# Designing a minibinder against a DUF4442 domain-containing protein

Target, from Flavobacteriales: MSNYKYRIFMLFKLPAAWLMGVKVSMINNSSCICTLKYRWINQNPFKSIFWAAQGMAAEFATGVLLMREIELSNKNISMLLVDLEGNFTKKAIGKISFKCDKGLMIKEEVSSLNSQKTKSTIWIDSIGIDETGQEVSKFKFNWSILLKK

Starting binder: SVEELKEELEELVEELDDEVDEAAKAVVRKAKAAGGGKGFEELMREVAELAAELFRIARKIYNTDDEDGLADVIEELKAFIEEIREFNQ

A model of the two together, with the target as the first chain:
């Protein structure tokens, strides 16, 4: 899927993330980078990107890799975010890139689901880096996946 | 080529995003100027029309992969971007 189609997917399926300006800049089998620029609509009162807007970009980087693997598996698997952790170390100003590089781990976990193991939970991290190369935030998302039928 | 058209779409979607961000600011500015009443109602109708067009074009872009279709949607998207720019004035 071309990157611009992920932007449109957000408009239809994640309109809050679309409104905040979340974009996919790179995705492959092992990793995804989602970007977010400081904008009026996604600001906090301290002239930086609101933590929840950062969380949307960070989460999508993990969630899109999981959705992709579920689709490729041809299994009827549902996914649900059940926990998250966030650490903020620098004001998020300018363009922030949120990277998840856990695609292979995600593929292995999706592949492991079968009639004997129908459920799994996995922690997947996403790290936000600004234009100077410095970490501004780190998120961890706990995804629950369930093989149906 | 299909690849060149897809690259052009990537750039246009980025441009669209920038103009939509400006439109959000323009709506706030125009709402303040209109106050209440008919001026505000007319502004909201215009915003609703832009939103409907956004969804229509976005659906077309999402469902299009062939060269002729991509060329068509590129021209539609360019025209829509200009419409938003005029609104943003």
């Amino acid at each position: 899927m071309s990157n611009y189609k992920y932007r449109i997917f957000m408009l239809f399926k994640l309109p809050a993330a679309w409104l905040m300006g979340v974009k996919v800049s790179m995705i492959n089998n092992s990793s995804c980078i989602c970007t977010l620029k400081y904008r009026w609509i996604n600001q906090n009162p301290f002239k930086s990107i609101f933590w929840a807007a950062q969380g949307m970009a960070a989460e999508f980087a993990t969630g899109v890799l999981l959705m992709r693997e579920i689709e490729l598996s041809n299994k009827n698997i549902s996914m649900l975010l059940v926990d998250l952790e966030g650490n903020f170390t620098k004001k998020a100003i300018g363009k922030i890139s949120f990277k998840c590089d856990k695609g292979l781990m995600i593929k292995e976990e999706v592949s492991s689901l079968n009639s004997q193991k129908t459920k799994s939970t996995i922690w997947i991290d996403s790290i936000g880096i600004d234009e100077t190369g410095q970490e501004v935030s780190k998120f961890k998302f706990n995804w629950s996946i369930l093989l149906k039928k | 080529s299909v690849e060149e058209l897809k690259e052009e779409l990537e750039e246009l979607v980025e441009e669209l995003d920038d103009e939509v961000d400006e439109a959000a600011k323009a709506v706030v500015r125009k709402a303040k100027a209109a106050g209440g009443g008919k001026g505000f109602e007319e502004l909201m109708r215009e915003v609703a029309e832009l939103a409907a067009e956004l969804f229509r074009i976005a659906r077309k872009i999402y469902n299009t992969d062939d060269e002729d279709g991509l060329a068509d949607v590129i021209e539609e998207l360019k025209a829509f971007i200009e419409e938003i720019r005029e609104f943003n004035q």

All structures were predicted, and each mutation's effect on binding was computed rather than measured.

## 1. E10D

E10, in the binder's first helix, lay against target N3 and Y4 and hydrogen-bonded to their backbone. With E10D, computed binding went up, and this mutant became the baseline. Aspartate kept only the Y4 contacts, while binder D21 gained a salt bridge to target R39. The shorter side chain may have held its carboxylate more steadily against the backbone.

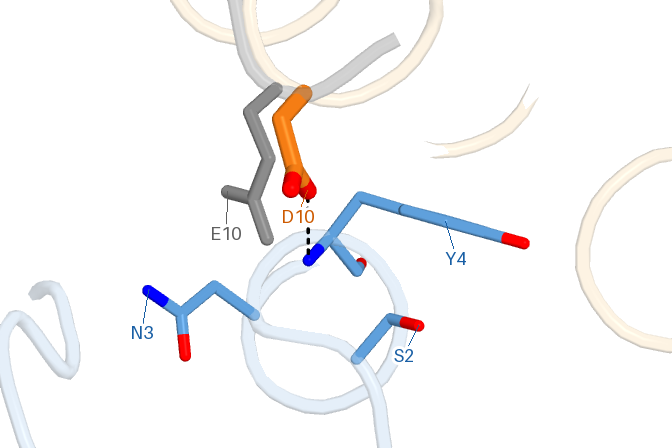
E10D near target S2, N3 and Y4, with the old side chain gray, the new one orange and target residues blue. The close-ups each come from a single predicted structure, whose polar contacts are dashed; only those that persist from model to model count as bonds in the text.

## 2. V13F and F55K

V13 touched target Y4 and R7, and F55, in the second helix, touched target L11 and F12. Computed binding fell sharply, and no reliable complex emerged. Adding bulk at one hydrophobic contact and charge at another may have been too disruptive together.

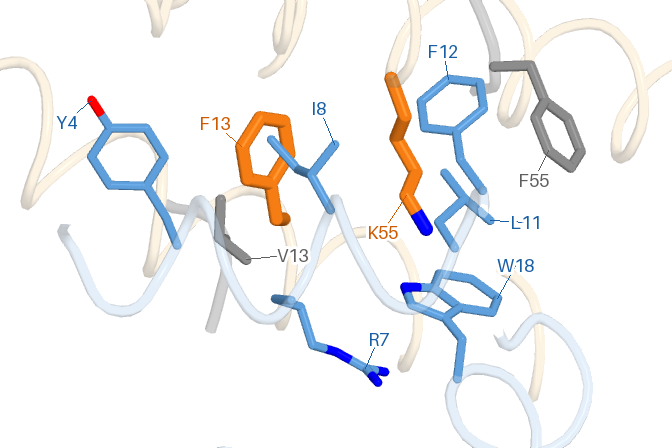
V13F and F55K overlaid on the baseline pose, near target Y4, R7, L11 and F12.

## 3. V13F and V28A

V13F was next paired with a mutation at V28, which rested on target W40. Computed binding rose, and both mutations were carried forward. F13 met target Y4 and I8, and A28 still reached W40. The larger ring plausibly filled the hydrophobic surface better, although the two mutations' contributions could not be separated.

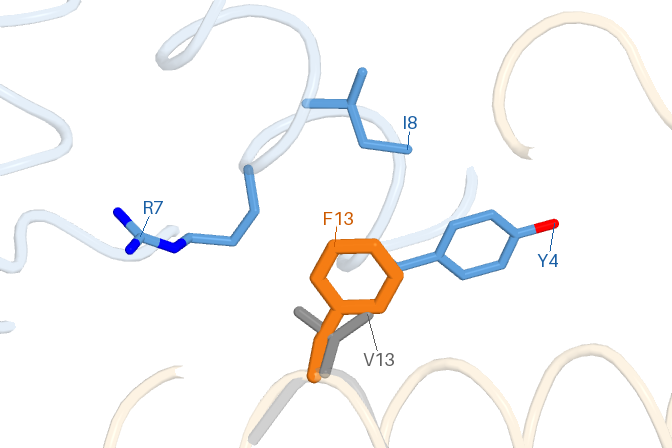
V13F beside target Y4, R7 and I8.

## 4. L5N and E14D

L5 had no lasting contact with the target, whereas E14 formed a salt bridge with target K23. This mutant lowered computed binding greatly and could not be docked reliably. Aspartate may have been too short for the bridge, or asparagine may have destabilized the first helix.

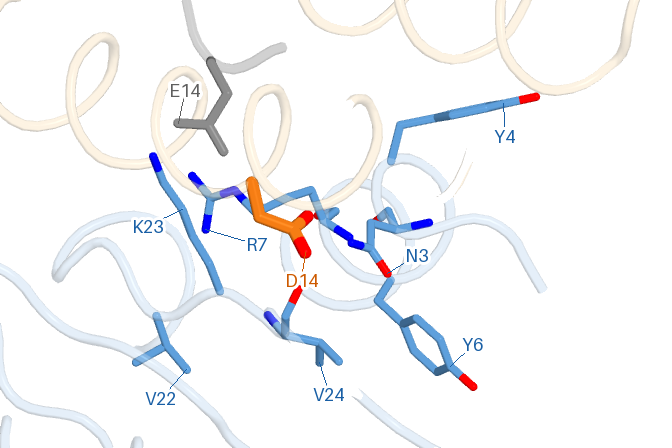
E14D overlaid on the baseline pose, near target R7 and K23.

## 5. D17E and D21L

D17 formed salt bridges with target R7 and K23, and D21 with target R39. Computed binding went down. E17 kept both bridges and reached target W18, which binder L54 no longer touched. L21 exchanged its bridge for packing against target R39 and I41. The longer glutamate may have crowded W18, but leucine could also have been responsible.

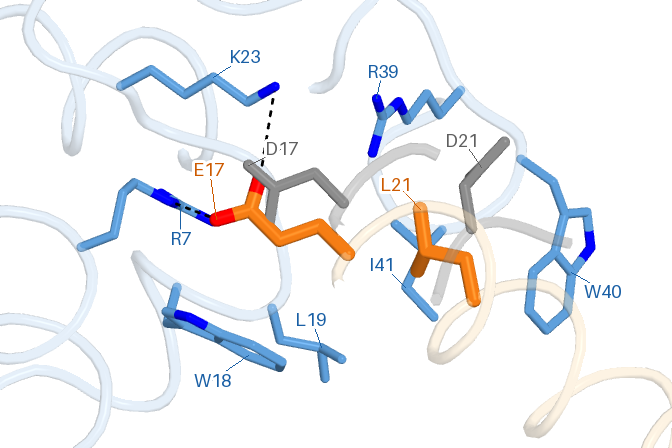
D17E and D21L among target R7, W18, K23, R39 and I41.

## 6. D21A and D65E

These mutations altered two salt-bridging residues: D21, paired with target R39, and the loop residue D65, paired with target K5. Computed binding was essentially unchanged, so the baseline stood. E65 preserved its bridge, while A21 merely touched R39, suggesting that the charge at position 21 was dispensable.

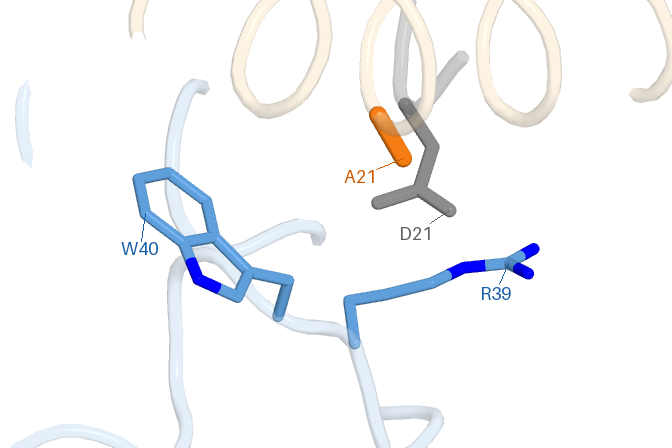
D21A beside target R39 and W40.

## 7. L9Q and D10A

L9 leaned on target Y4, and D10 hydrogen-bonded to that residue's backbone. A steep drop in computed binding followed, with no dependable pose. Glutamine made a hydrophobic contact polar and alanine removed a hydrogen-bond acceptor, so both holds on Y4 were probably weakened.

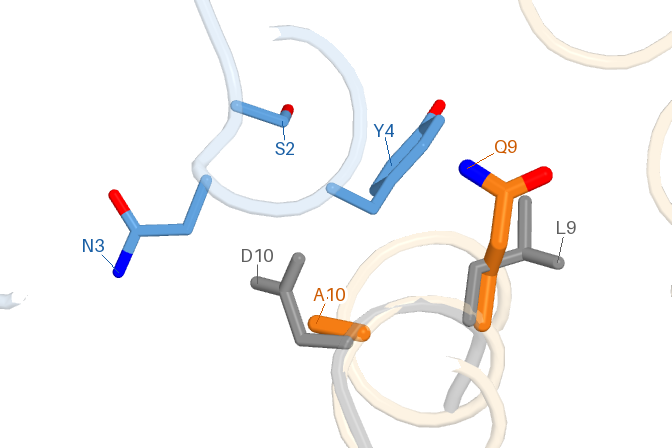
L9Q and D10A overlaid on the baseline pose, near target S2, N3 and Y4.

## 8. F55K and Y62A

F55 covered target L11 and F12. Y62 lay against target K5 and I8, with a backbone hydrogen bond to K5. Computed binding held roughly level, and neither mutation was kept. K55 retained F12, A62 only grazed its neighbors, and binder A58 and D21 picked up target F12 and W40, respectively. Both aromatic rings thus seemed replaceable. F55K and V13F had now each been tolerated, and the contacts did not explain the loss in mutant 2.

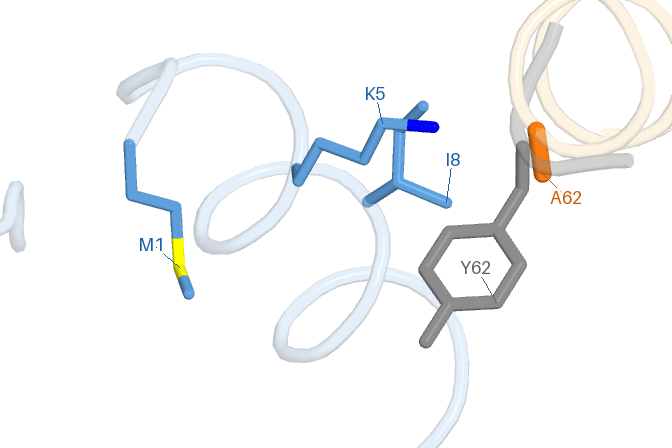
Y62A near target M1, K5 and I8.

## 9. I61M and Y62F

In the second helix, I61 touched target Y4 and I8, and Y62 touched target K5 and I8. Computed binding declined. F62 kept the tyrosine's contacts, but M61 lost Y4. Despite gains elsewhere, binder D10 also lost its hydrogen bond and F13 its contact with I8. Since position 62 had accepted alanine, the flexible methionine was the likelier cause.

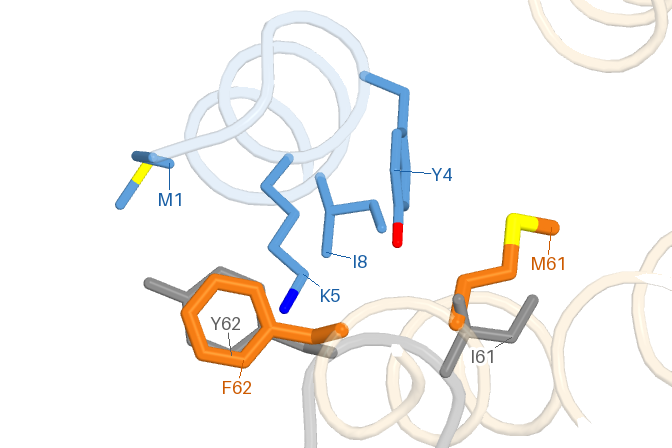
I61M and Y62F beside target Y4, K5 and I8.

## 10. D17Q

D17 bridged target R7 and K23. Replacing it with glutamine sent computed binding far down and left the pose uncertain. A neutral amide can form hydrogen bonds but not salt bridges, so these two positive residues probably needed a negative partner.

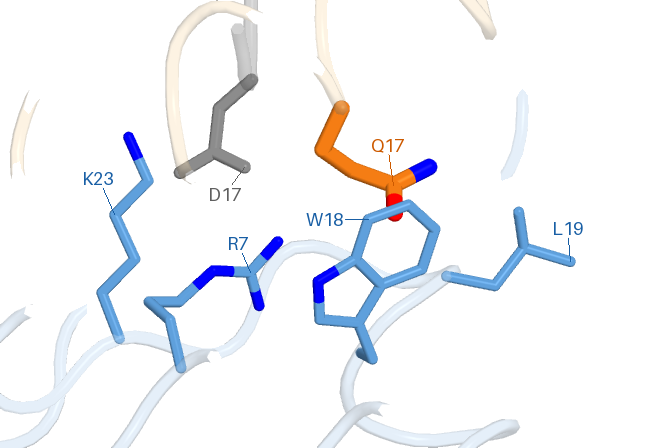
D17Q overlaid on the baseline pose, near target R7 and K23.

## 11. L9Y

L9 sat against target Y4. With tyrosine in its place, computed binding dropped heavily, and no convincing complex was found. Tyrosine is bulkier and more polar than leucine. Together with the earlier L9Q mutant, this suggested a site suited to a medium-sized aliphatic side chain.

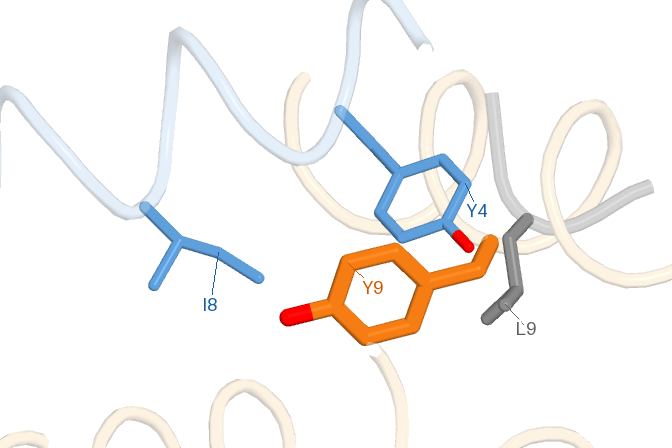
L9Y overlaid on the baseline pose, near target Y4 and I8.

## 12. D10Q and D21N

D10 hydrogen-bonded to the target's Y4 backbone, and D21 paired with target R39. Computed binding went down by a large margin. Neither amide kept a consistent contact with the target. Because position 21 had tolerated losing its charge, suspicion fell mainly on D10Q.

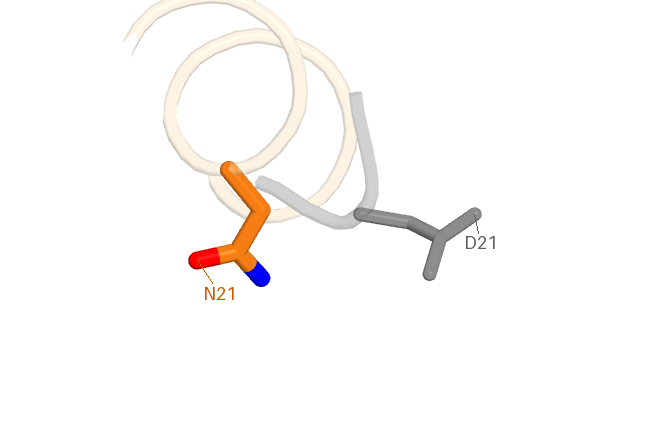
D21N with the baseline binder overlaid on the mutant's pose, and no target residue close enough to draw.

## 13. D21A and K25M

D21 formed its salt bridge with target R39, and K25, a helical turn away, touched target W40. Computed binding increased, making this mutant the baseline. A21 stayed against R39 and M25 against W40. D21A had made little difference alongside D65E, so the gain may have come from methionine, an uncharged, hydrophobic partner for the tryptophan ring, though K25M was not tested alone.

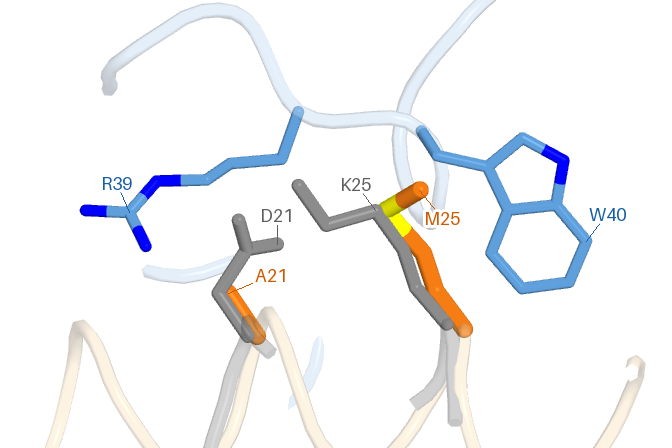
D21A and K25M beside target R39 and W40.

## 14. K6L and A21S

K6 touched target Y4, and A21 touched target R39. The pair lowered computed binding. L6 still met Y4, and S21 added hydrogen bonds to the backbone of target W40 and I41, but binder A28 lost W40. The new bonds may not have repaid the lost packing, and K6L could also have contributed.

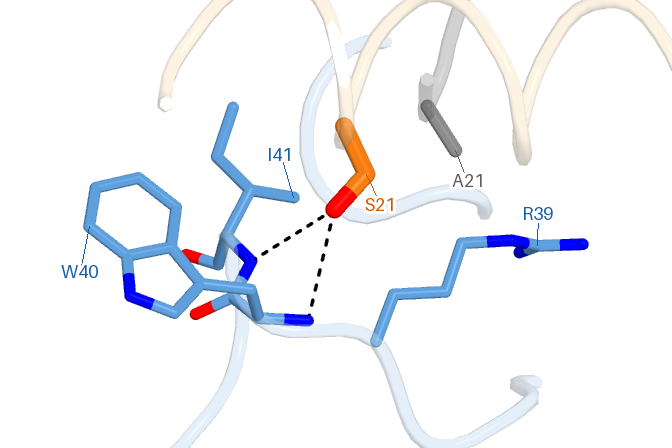
A21S beside target R39, W40 and I41.

## 15. L5K and E19L

Neither L5 nor E19, both in the first helix, touched the target consistently. Computed binding stayed about where it was, as did the baseline. The new side chains also remained off the interface, which probably explained the tolerance.

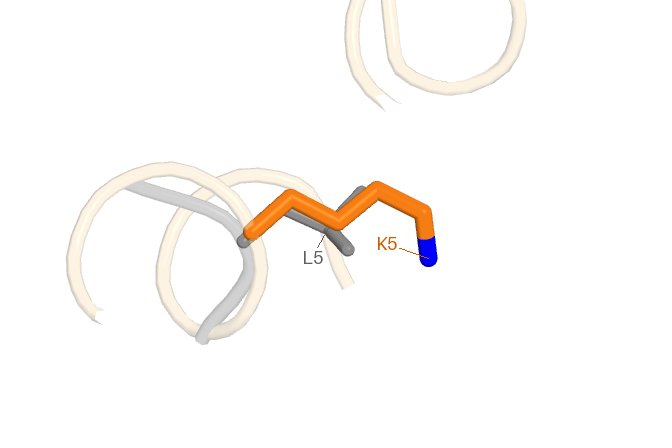
L5K, with no target residue close enough to draw.

## 16. D10M and F13V

D10 hydrogen-bonded to the target's Y4 backbone, and F13 now contacted target Y4, R7 and I8. Computed binding fell a long way. M10 only brushed Y4, V13 kept just R7, and binder A24 and A28 lost target W40. Removing the hydrogen bond and the ring together probably loosened the whole helix.

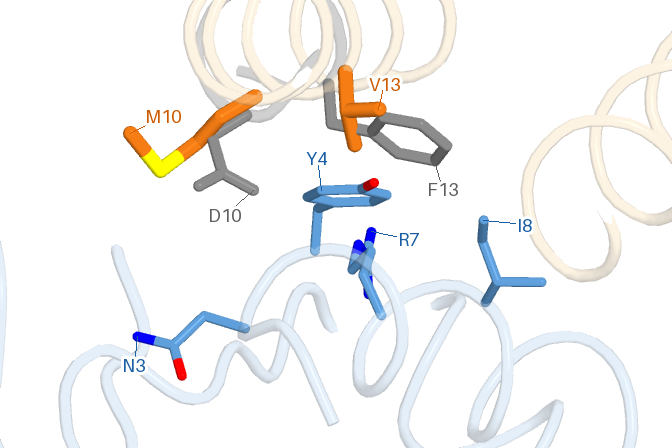
D10M and F13V near target N3, Y4, R7 and I8.

## 17. D17P

D17 still paired with target R7 and K23. Proline drove computed binding steeply down. P17 lay against target W18 and L19 instead, both salt bridges vanished, and binder D10 lost its hydrogen bond. Beyond removing the charge, proline, which lacks a backbone NH, may have distorted the helix.

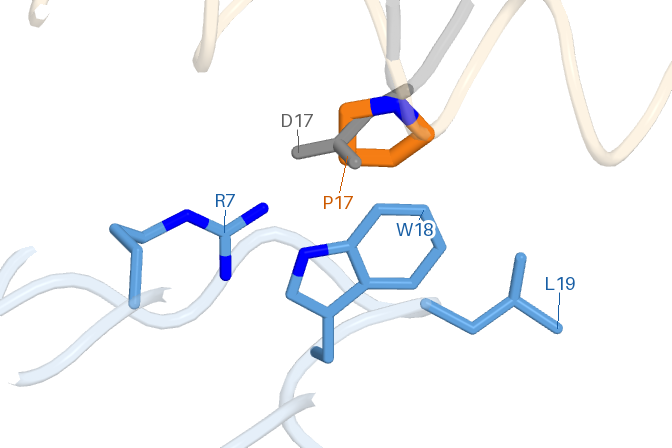
D17P with the baseline binder overlaid on the mutant's pose, near target R7, W18 and L19.

## The final design

Mutant 13 was the best overall, carrying E10D, V13F, D21A, K25M and V28A. Its computed binding was far above that of the starting binder, and its interface was predicted with confidence.

Final binder: SVEELKEELDELFEELDDEVAEAAMAVARKAKAAGGGKGFEELMREVAELAAELFRIARKIYNTDDEDGLADVIEELKAFIEEIREFNQ

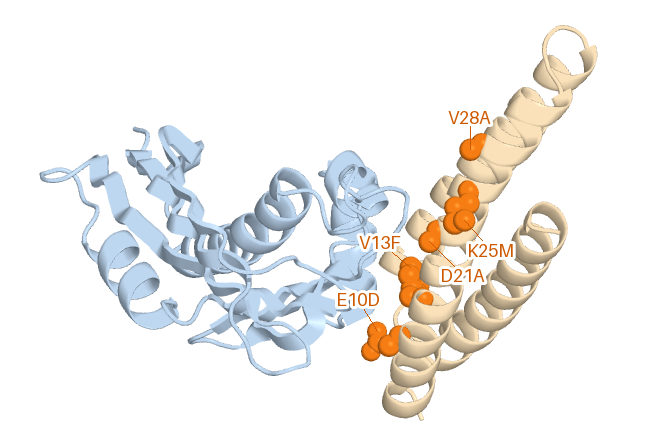
The final complex, with the target pale blue, the binder pale orange and the mutated side chains as orange spheres.

## What the target wanted

The predictions favored a first helix anchored by aspartate 17 between target R7 and K23, and by aspartate 10 at the target's Y4 backbone. Around target Y4 and I8, they favored hydrophobic packing from binder L9, F13 and I61. Near target R39 and W40, small alanines at 21 and 28 with methionine at 25 did best. Binder E14 supplied a further salt bridge to target K23, while positions 5, 19, 55, 62 and 65 accepted some substitutions.

The predictions argued most directly against glutamine or proline at 17 and tyrosine at 9. Every mutant with a neutral residue at 10 also fared much worse, although each carried a second mutation.